# Redesigning an antibody Fv against a Streptomyces MBL fold metallo-hydrolase

The target, an MBL fold metallo-hydrolase from Streptomyces, or possibly one domain of it: REVEDGDILDFGGGAVVIAVPGHTEGSIALHLPEPAVLFTGDAVANVGRTMLGVFNTDRARAIESLHRLAKLEVETAVFGHGDPIGRGATAALQAAAAATM

The starting Fv, with heavy (HC) and light (LC) chains each numbered sequentially: VH: QVQLVQSGAEVKKPGASVKVSCRASGYDFTMSTISWVRQAPGQGLEWMGWIFPLVGMTDYSQKLQGRVTMTTDTSTNTVYMELRTLQSDDTAVYYCARGAELKRRPGSGGELDVWGQGTTVTVSS VL: DVVMTQSPLSLPVTLGQPASISCRSSQSLLHKNGNNYLNWFQQGPGQSPRRLIYKASNRDSGVPDRFSGSGSGTDFTLKISRVEAEDVGVYYCMQSFHSRLTFGGGTKVEIK

This is the structural model for those sequences.
């Protein structure tokens, strides 16, 4: 069974799957809009600073994916690598996206 | 029928690690999270974290962050929970339980609807 | 973290009589979709926990109708209309509104 952008992982009132290709073609993030929580997987890392994930198979696509995530309202972010951000994660994601420009 | 079967009891010394397995059957293993929950003797239930096998995505309790790692083997429909740097207060029964399911639409939201039989881990004092 | 507080901690009951267990959450569990993400579990002696109630008031398959859940927001109740001998055990509430699941401290139900 294939995973699609917009599929729902059914906890917390629904975690929305966001396709975030770039690290791999099938990379996903999970967004819980009401609690404003984002699980970025390896699309984004937070090791010392929030930054584009590393070891991407397609960096241009990875940057596009990061910019999509930076448009979300996110308080808490959990990353594949690095410490979570407990509050104000949108600003960190936006800064990471701006750094790719 | 949906079933979660865990590995057998473990006895460990302080400072060691333990890796408990949980094999799933009767449903699409990759499409639901698995949570781990532990219970120290005479105590309540403590959530440790979940893993989403489809992509290996995890979230761990803050208390255990840095000491716990959850992994999967999709060829055997098995989740592993590894807890490192064991101390005596890690003595507990460790359960795996099925969590959230991936769906096209919001569904029932059934967390922890099926539980494994538990694995006793004793950290010798 | 969301703190879940149960009362009472111990609940001795007479067979055939009602029992009521309270669970309070430090944060609202009411989602915009109208559901409360509060669950109830039962654990008999030496057994794995078993889910009884999900989304505050929905009984799982195979759960007797003498069990009912109610409440919204921060205050929730599990009721057993007529306690039977098999109902002995510890009952836990659990919130699943947030990505980190948290349990109440448990309520031990025993026959007096």
């Amino acid at each position: 069974r294939e995973v699609e952008d917009g599929d729902i992982l059914d906890f917390g009132g629904g975690a929305v799957v966001i396709a975030v290709p770039g690290h791999t073609e099938g990379s996903i993030a999970l967004h819980l809009p009401e609690p404003a929580v984002l699980f970025t997987g390896d699309a984004v890392a937070n090791v010392g600073r929030t930054m584009l994930g590393v070891f991407n198979t397609d960096r241009a696509r990875a940057i596009e994916s990061l910019h999509r995530l930076a448009k979300l309202e996110v308080e808490t972010a959990v990353f594949g690598h690095g410490d979570p951000i407990g509050r104000g994660a949108t600003a960190a994601l936006q800064a990471a996206a701006a750094a790719t420009m | 029928q949906v079933q979660l079967v865990q590995s057998g009891a473990e006895v460990k010394k302080p400072g060691a690690s333990v890796k408990v397995s949980c094999r799933a059957s009767g449903y699409d293993f990759t499409m639901s999270t698995i949570s781990w929950v532990r219970q120290a003797p005479g105590q309540g239930l403590e959530w440790m974290g979940w893993i989403f096998p489809l992509v290996g995505m995890t979230d761990y309790s803050q208390k255990l962050q840095g000491r716990v790692t959850m992994t999967t083997d999709t060829s055997t429909n098995t989740v592993y929970m590894e807890l490192r740097t064991l101390q005596s207060d890690d003595t507990a029964v460790y359960y795996c339980a099925r969590g959230a399911e991936l769906k096209r639409r919001p569904g029932s939201g059934g967390e922890l609807d099926v539980w494994g039989q538990g694995t006793t881990v004793t950290v010798s004092s | 973290d969301v703190v879940m507080t149960q009362s009472p901690l111990s609940l001795p009951v007479t067979l055939g009589q009602p029992a009521s267990i309270s669970c309070r959450s430090s944060q609202s569990l009411l989602h915009k979709n109208g559901n409360n993400y509060l669950n109830w579990f039962q654990q008999g002696p030496g057994q794995s926990p078993r889910r009884l109630i999900y989304k505050a008031s929905n009984r799982d398959s195979g759960v007797p109708d003498r069990f009912s859940g109610s409440g919204s927001g921060t205050d929730f109740t599990l009721k057993i209309s007529r306690v039977e001998a098999e109902d002995v055990g510890v009952y836990y509430c659990m919130q699943s509104f947030h990505s980190r699941l948290t349990f109440g401290g448990g309520t031990k139900v025993e026959i007096k």

All structures and binding outcomes here are computational predictions, and none has been measured.

## Trial 1: HC M31E and L102S

HC M31E with L102S is predicted to impair binding. In CDR-H3, HC Leu102 lies against target Val3, Asp7 and Leu9, whereas serine only grazes Ile8 and Leu9. In CDR-H1, HC Met31 touches target Arg1, but glutamate finds no steady partner. HC Arg104 also loses its salt bridge to target Glu4. Lost hydrophobic contact is a plausible cause, though the swaps cannot be separated.

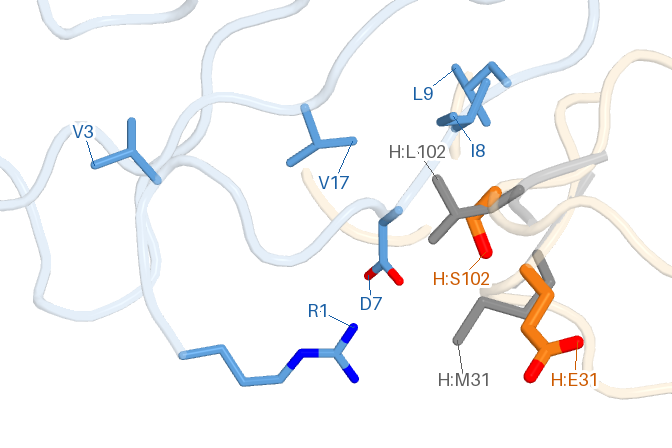
HC L102S and M31E near target Arg1, Val3 and Leu9, with old side chains gray, new ones orange and target residues blue. Throughout, dashed lines are the polar contacts of just the one model drawn; the discussion ignores those that don't recur across predictions.

## Trial 2: HC R104Y and G107K

The CDR-H3 pair HC R104Y and G107K scores below the baseline, still the starting design. HC Arg104 forms salt bridges with target Glu4 and Asp7, although it sits near the like-charged Arg1. Tyrosine merely brushes Asp7. HC Lys107 makes no lasting contact, and HC Gly109 loses its backbone hydrogen bond to target Asp10. Either swap could be responsible, since neither new side chain engages the target well.

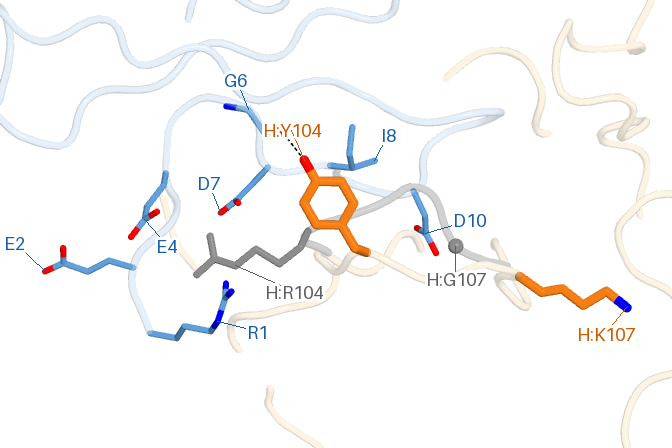
HC R104Y and G107K with target Arg1, Glu4, Asp7 and Asp10.

## Trial 3: HC V55W and L102Q

With HC V55W and L102Q, predicted binding is sharply reduced. HC Val55 in CDR-H2 normally rests on target Ile28, and HC Leu102 covers Val3 and Leu9. The variant cannot be placed reliably on the target, so there are no new contacts to read. An oversized tryptophan or a polar glutamine on this nonpolar surface might each do harm.

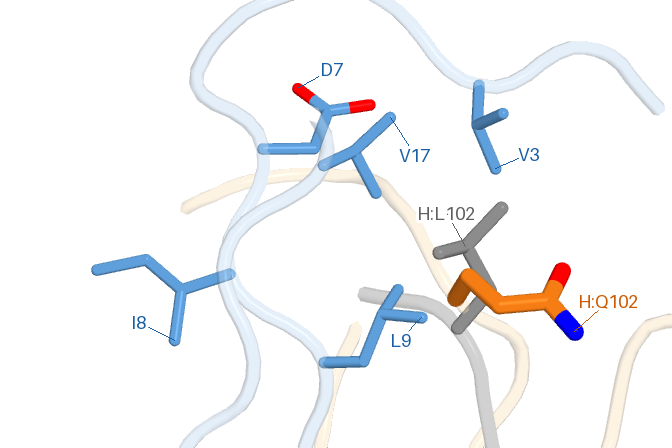
HC L102Q with target Val3, Asp7, Ile8, Leu9 and Val17.

## Trial 4: HC M57V

The predicted effect of HC M57V is negative. This CDR-H2 methionine spans target Leu30 and Phe39, while the shorter valine keeps only Phe39. Both side chains are hydrophobic, so the position probably needs enough reach to meet Leu30.

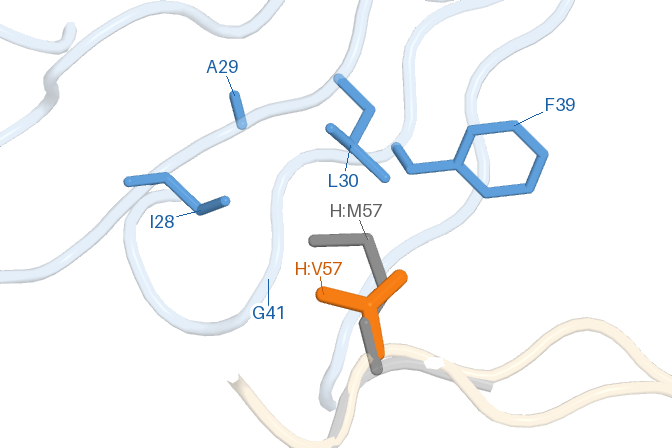
HC M57V beside target Leu30 and Phe39.

## Trial 5: HC K103S and S108D

HC K103S with S108D leaves predicted binding essentially unchanged. HC Lys103 hydrogen-bonds to target Ile8 backbone to backbone, which serine does equally well. HC Ser108 has a backbone hydrogen bond to target Asp10 that disappears with aspartate, at no evident net cost. Neither swap is kept.

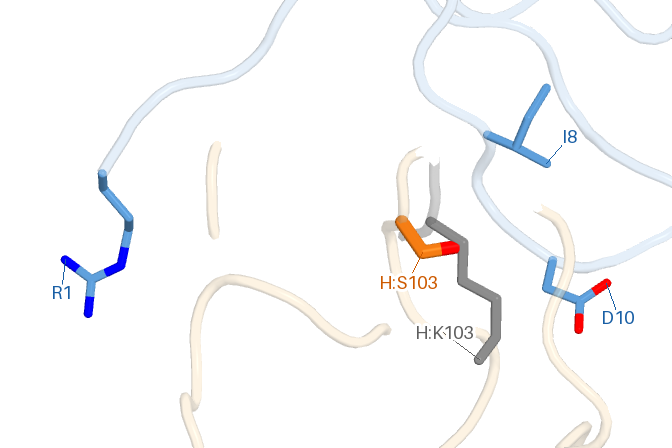
HC K103S near target Ile8 and Asp10.

## Trial 6: HC M31R and K103S

Combining HC M31R and K103S scores about level with the baseline. HC Ser103 again preserves the main-chain bond to target Ile8. HC Arg31 gives up methionine's contact with target Arg1 and only skims Arg1, Glu2 and Leu9, which suggests that the methionine contributes little. The baseline stays.

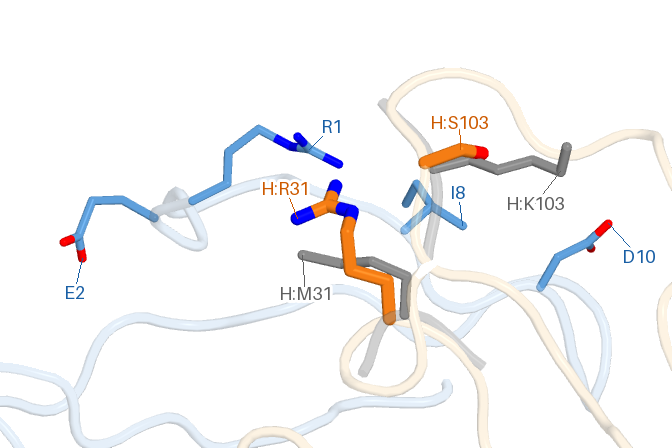
HC K103S and M31R with target Arg1, Glu2, Ile8 and Asp10.

## Trial 7: HC A100V

HC A100V is predicted to destabilize the complex. At this CDR-H3 position, valine touches the same target residues as alanine: Leu9, Asp10 and Phe11. However, HC Glu101 and Gly109 lose their backbone hydrogen bonds to Asp10, which gains a salt bridge with LC Lys55. The branched side chain may fit this close approach poorly and shift the loop.

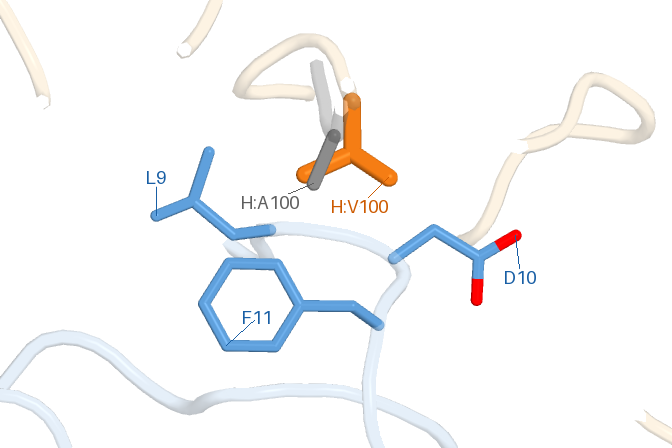
HC A100V against target Leu9, Asp10 and Phe11.

## Trial 8: HC L54I

Predicted binding holds steady with HC L54I. Leucine and isoleucine both meet target Val3 from CDR-H2, so this contact seems indifferent to where the side chain branches. Leucine is retained.

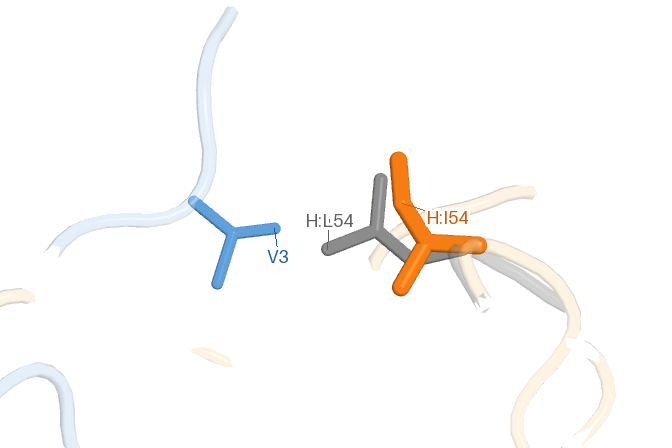
HC L54I next to target Val3.

## Trial 9: HC E101T and LC S96Y

HC E101T with LC S96Y has a roughly neutral predicted effect. In CDR-L3, tyrosine keeps serine's backbone bond to target Gly12. HC Thr101 loses the main-chain bond that glutamate makes to target Asp10, while HC Thr30 gains a hydrogen bond to Arg1. These changes may offset each other, and the pair is not adopted.

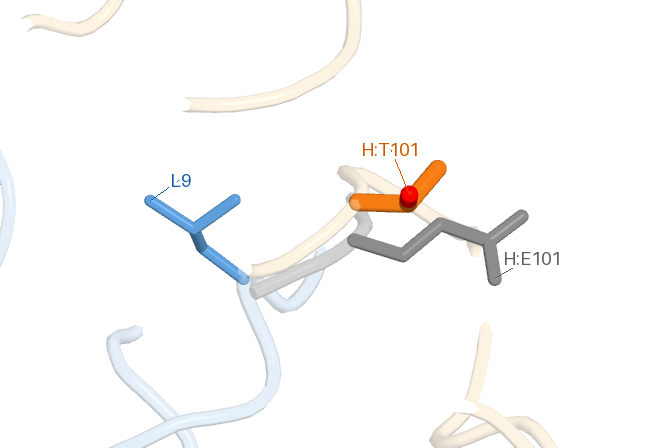
HC E101T near target Leu9.

## Trial 10: HC M57W and P106Y

HC M57W and P106Y together make little difference to predicted binding. HC Trp57 keeps methionine's contacts with target Leu30 and Phe39 and adds Ala29 and Gly41. HC Tyr106 keeps proline's contact with target Ile8, reaches Gly14 and hydrogen-bonds to the Gly13 backbone. Meanwhile, HC Asp59 leaves target Phe39 and HC Glu101 loses its bond to Asp10. The broader coverage brings no net gain, and the baseline stands.

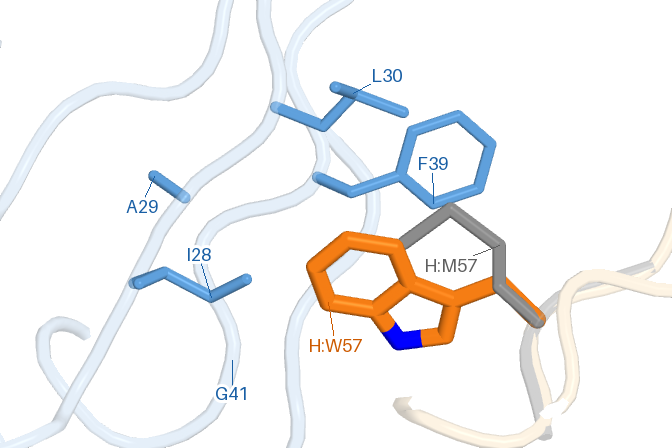
HC M57W near target Ala29, Leu30, Phe39 and Gly41, with the old binder laid onto the new pose.

## Trial 11: HC A100P and LC F97Y

The variant with HC A100P and LC F97Y scores much like the baseline. Proline retains alanine's contacts with target Leu9, Asp10 and Phe11, while LC Tyr97 sits more loosely against target Glu34 than phenylalanine does. HC Glu101 loses its bond to Asp10 here too, so that loss alone is unlikely to explain the A100V result. Neither swap carries forward.

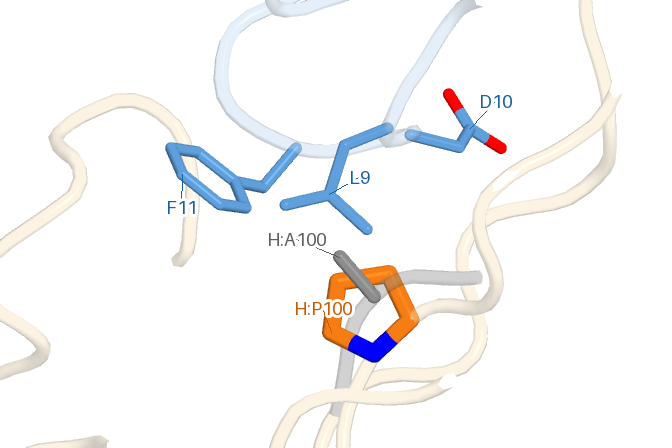
HC A100P against target Leu9, Asp10 and Phe11.

## Trial 12: HC E101Q and R104L

HC E101Q with R104L is predicted to improve binding, and becomes the baseline. HC Gln101 keeps the backbone bond to target Asp10 while removing a negative charge near it. HC Leu104 abandons arginine's salt bridges to target Glu4 and Asp7 and lies against Asp10 instead, as HC Lys103 picks up Asp7. Relief of charge repulsion, at Asp10 or Arg1, may help, but neither swap is isolated. The salt bridges appear dispensable, so their loss alone probably does not explain trial 2.

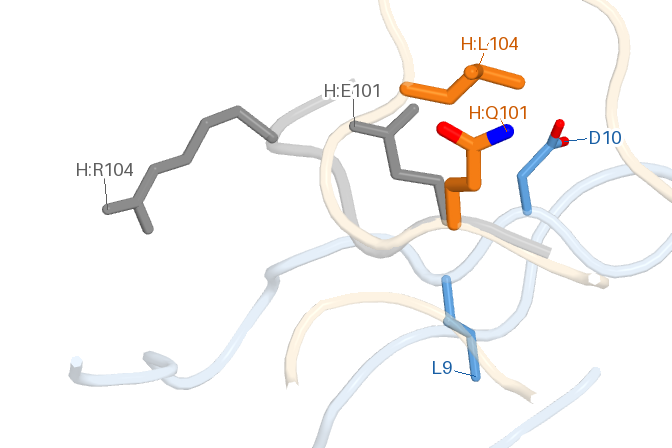
HC R104L and E101Q near target Leu9 and Asp10, with the old binder laid onto the new pose.

## Trial 13: LC S99P

LC S99P scores above the baseline and is carried forward. In CDR-L3, serine touches target Phe11 and Phe39, and proline adds Leu32. LC His98 now reaches target Val37 and HC Asp59 reaches Val78, although LC His31 loses a hydrogen bond to Glu34. The nonpolar ring likely suits this hydrophobic patch better than a hydroxyl, and may also steady the loop.

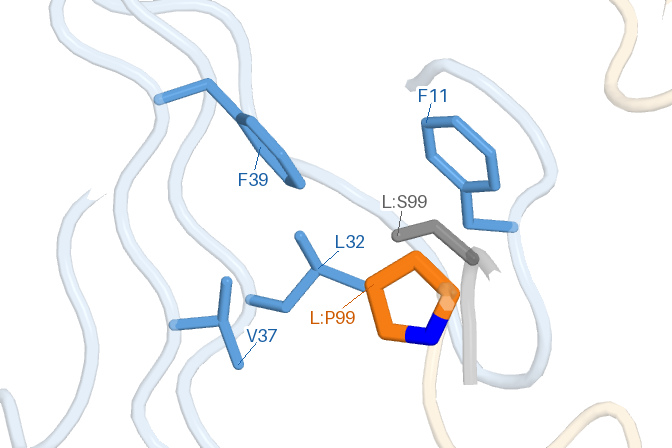
LC S99P among target Phe11, Leu32, Val37 and Phe39.

## Trial 14: LC P99L and R100S

The predicted effect of LC P99L with R100S is strongly negative. Leucine keeps proline's target partners and adds Val37, while serine loses arginine's light touch on Val78 and Pro84. Elsewhere, HC Thr33 leaves target Phe11, HC Asp59 leaves Val78, and LC Tyr37 loses its hydrogen bond to the Gly12 backbone. These scattered losses suggest a shifted fit, which either swap could cause.

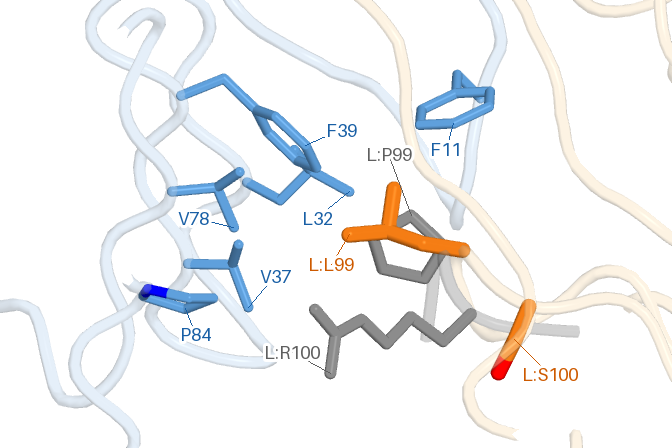
LC P99L and R100S with target Phe11, Leu32, Val37, Phe39, Val78 and Pro84.

## Trial 15: HC L102I

Predicted binding is reduced by HC L102I. Isoleucine meets target Val3 and Leu9 just as leucine does, so the contacts do not explain the drop. Since the serine and glutamine variants also score lower, albeit with other swaps present, leucine's particular shape may matter here.

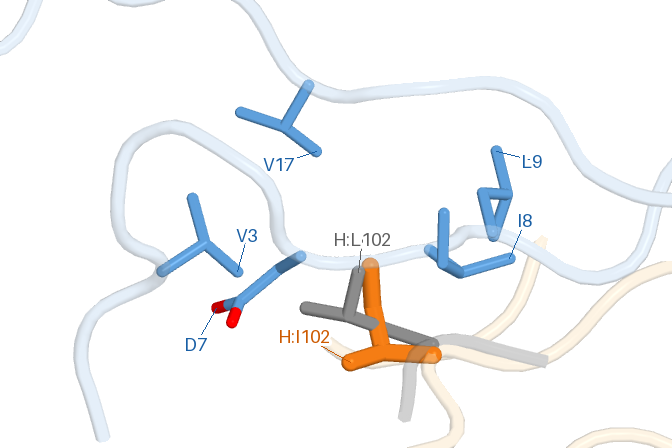
HC L102I near target Val3, Leu9 and Val17.

## Trial 16: HC M31R and F52W

HC M31R with F52W is predicted to stabilize the complex, and both swaps are kept. In CDR-H2, HC Phe52 contacts only target Leu9, whereas the larger tryptophan ring also covers Ile28 and Leu30. HC Arg31 loses methionine's contact with target Arg1 and just grazes Leu9. Fuller hydrophobic coverage is the likelier explanation, given the neutral pair containing M31R in trial 6, but F52W is never tried alone.

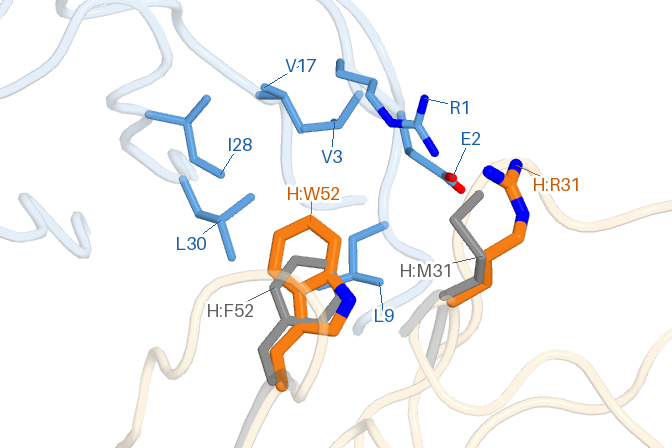
HC F52W and M31R with target Arg1, Leu9, Ile28 and Leu30.

## The final design

The best design carries HC M31R, F52W, E101Q and R104L plus LC S99P. Its predicted binding is far better than that of the starting Fv, and its interface is modelled with confidence.

Its sequence: VH: QVQLVQSGAEVKKPGASVKVSCRASGYDFTRSTISWVRQAPGQGLEWMGWIWPLVGMTDYSQKLQGRVTMTTDTSTNTVYMELRTLQSDDTAVYYCARGAQLKLRPGSGGELDVWGQGTTVTVSS VL: DVVMTQSPLSLPVTLGQPASISCRSSQSLLHKNGNNYLNWFQQGPGQSPRRLIYKASNRDSGVPDRFSGSGSGTDFTLKISRVEAEDVGVYYCMQSFHPRLTFGGGTKVEIK

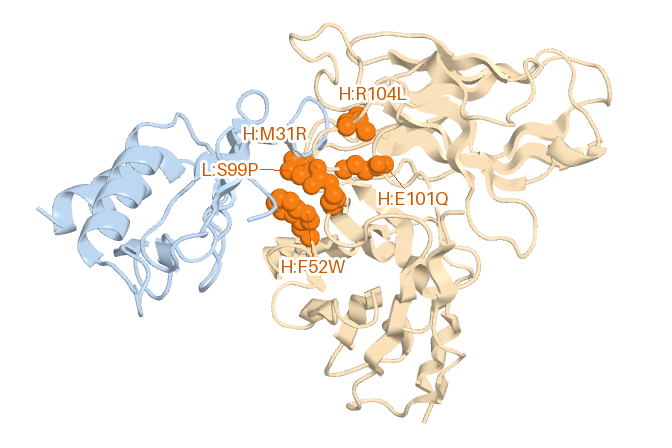
The final complex, with the target pale blue, the binder pale orange and side chains that differ from the start as orange spheres.

## What this target wants from a binder

The predictions favor well-fitted nonpolar side chains over the target's Val3, Leu9, Phe11, Ile28, Leu30, Leu32, Val37 and Phe39. The best design supplies aromatic rings at HC Trp50 and Trp52, an aliphatic contact at HC Leu54, and a side chain long enough to reach target Leu30 at HC Met57. It also has compact HC Ala100, HC Leu102 over target Val3 and Leu9, and LC Pro99 against the Phe11 and Phe39 patch.

Backbone hydrogen bonds join HC Lys103 to target Ile8, HC Gln101 to Asp10, and LC Ser96 to Gly12. The bonds to Ile8 and Gly12 survive the side-chain swaps tried at those binder positions. Uncharged residues at HC positions 101 and 104 are favored as a pair, while HC Lys103 and LC Lys32 form salt bridges with target Asp7 and Glu34.

The predictions argue against valine at HC position 57 or 100, and against replacing HC Leu102, even with isoleucine. HC R104Y with G107K is also disfavored, and the largest predicted losses come from HC V55W with L102Q and from LC P99L with R100S. Extra bulk or a wider contact area does not by itself improve predicted binding.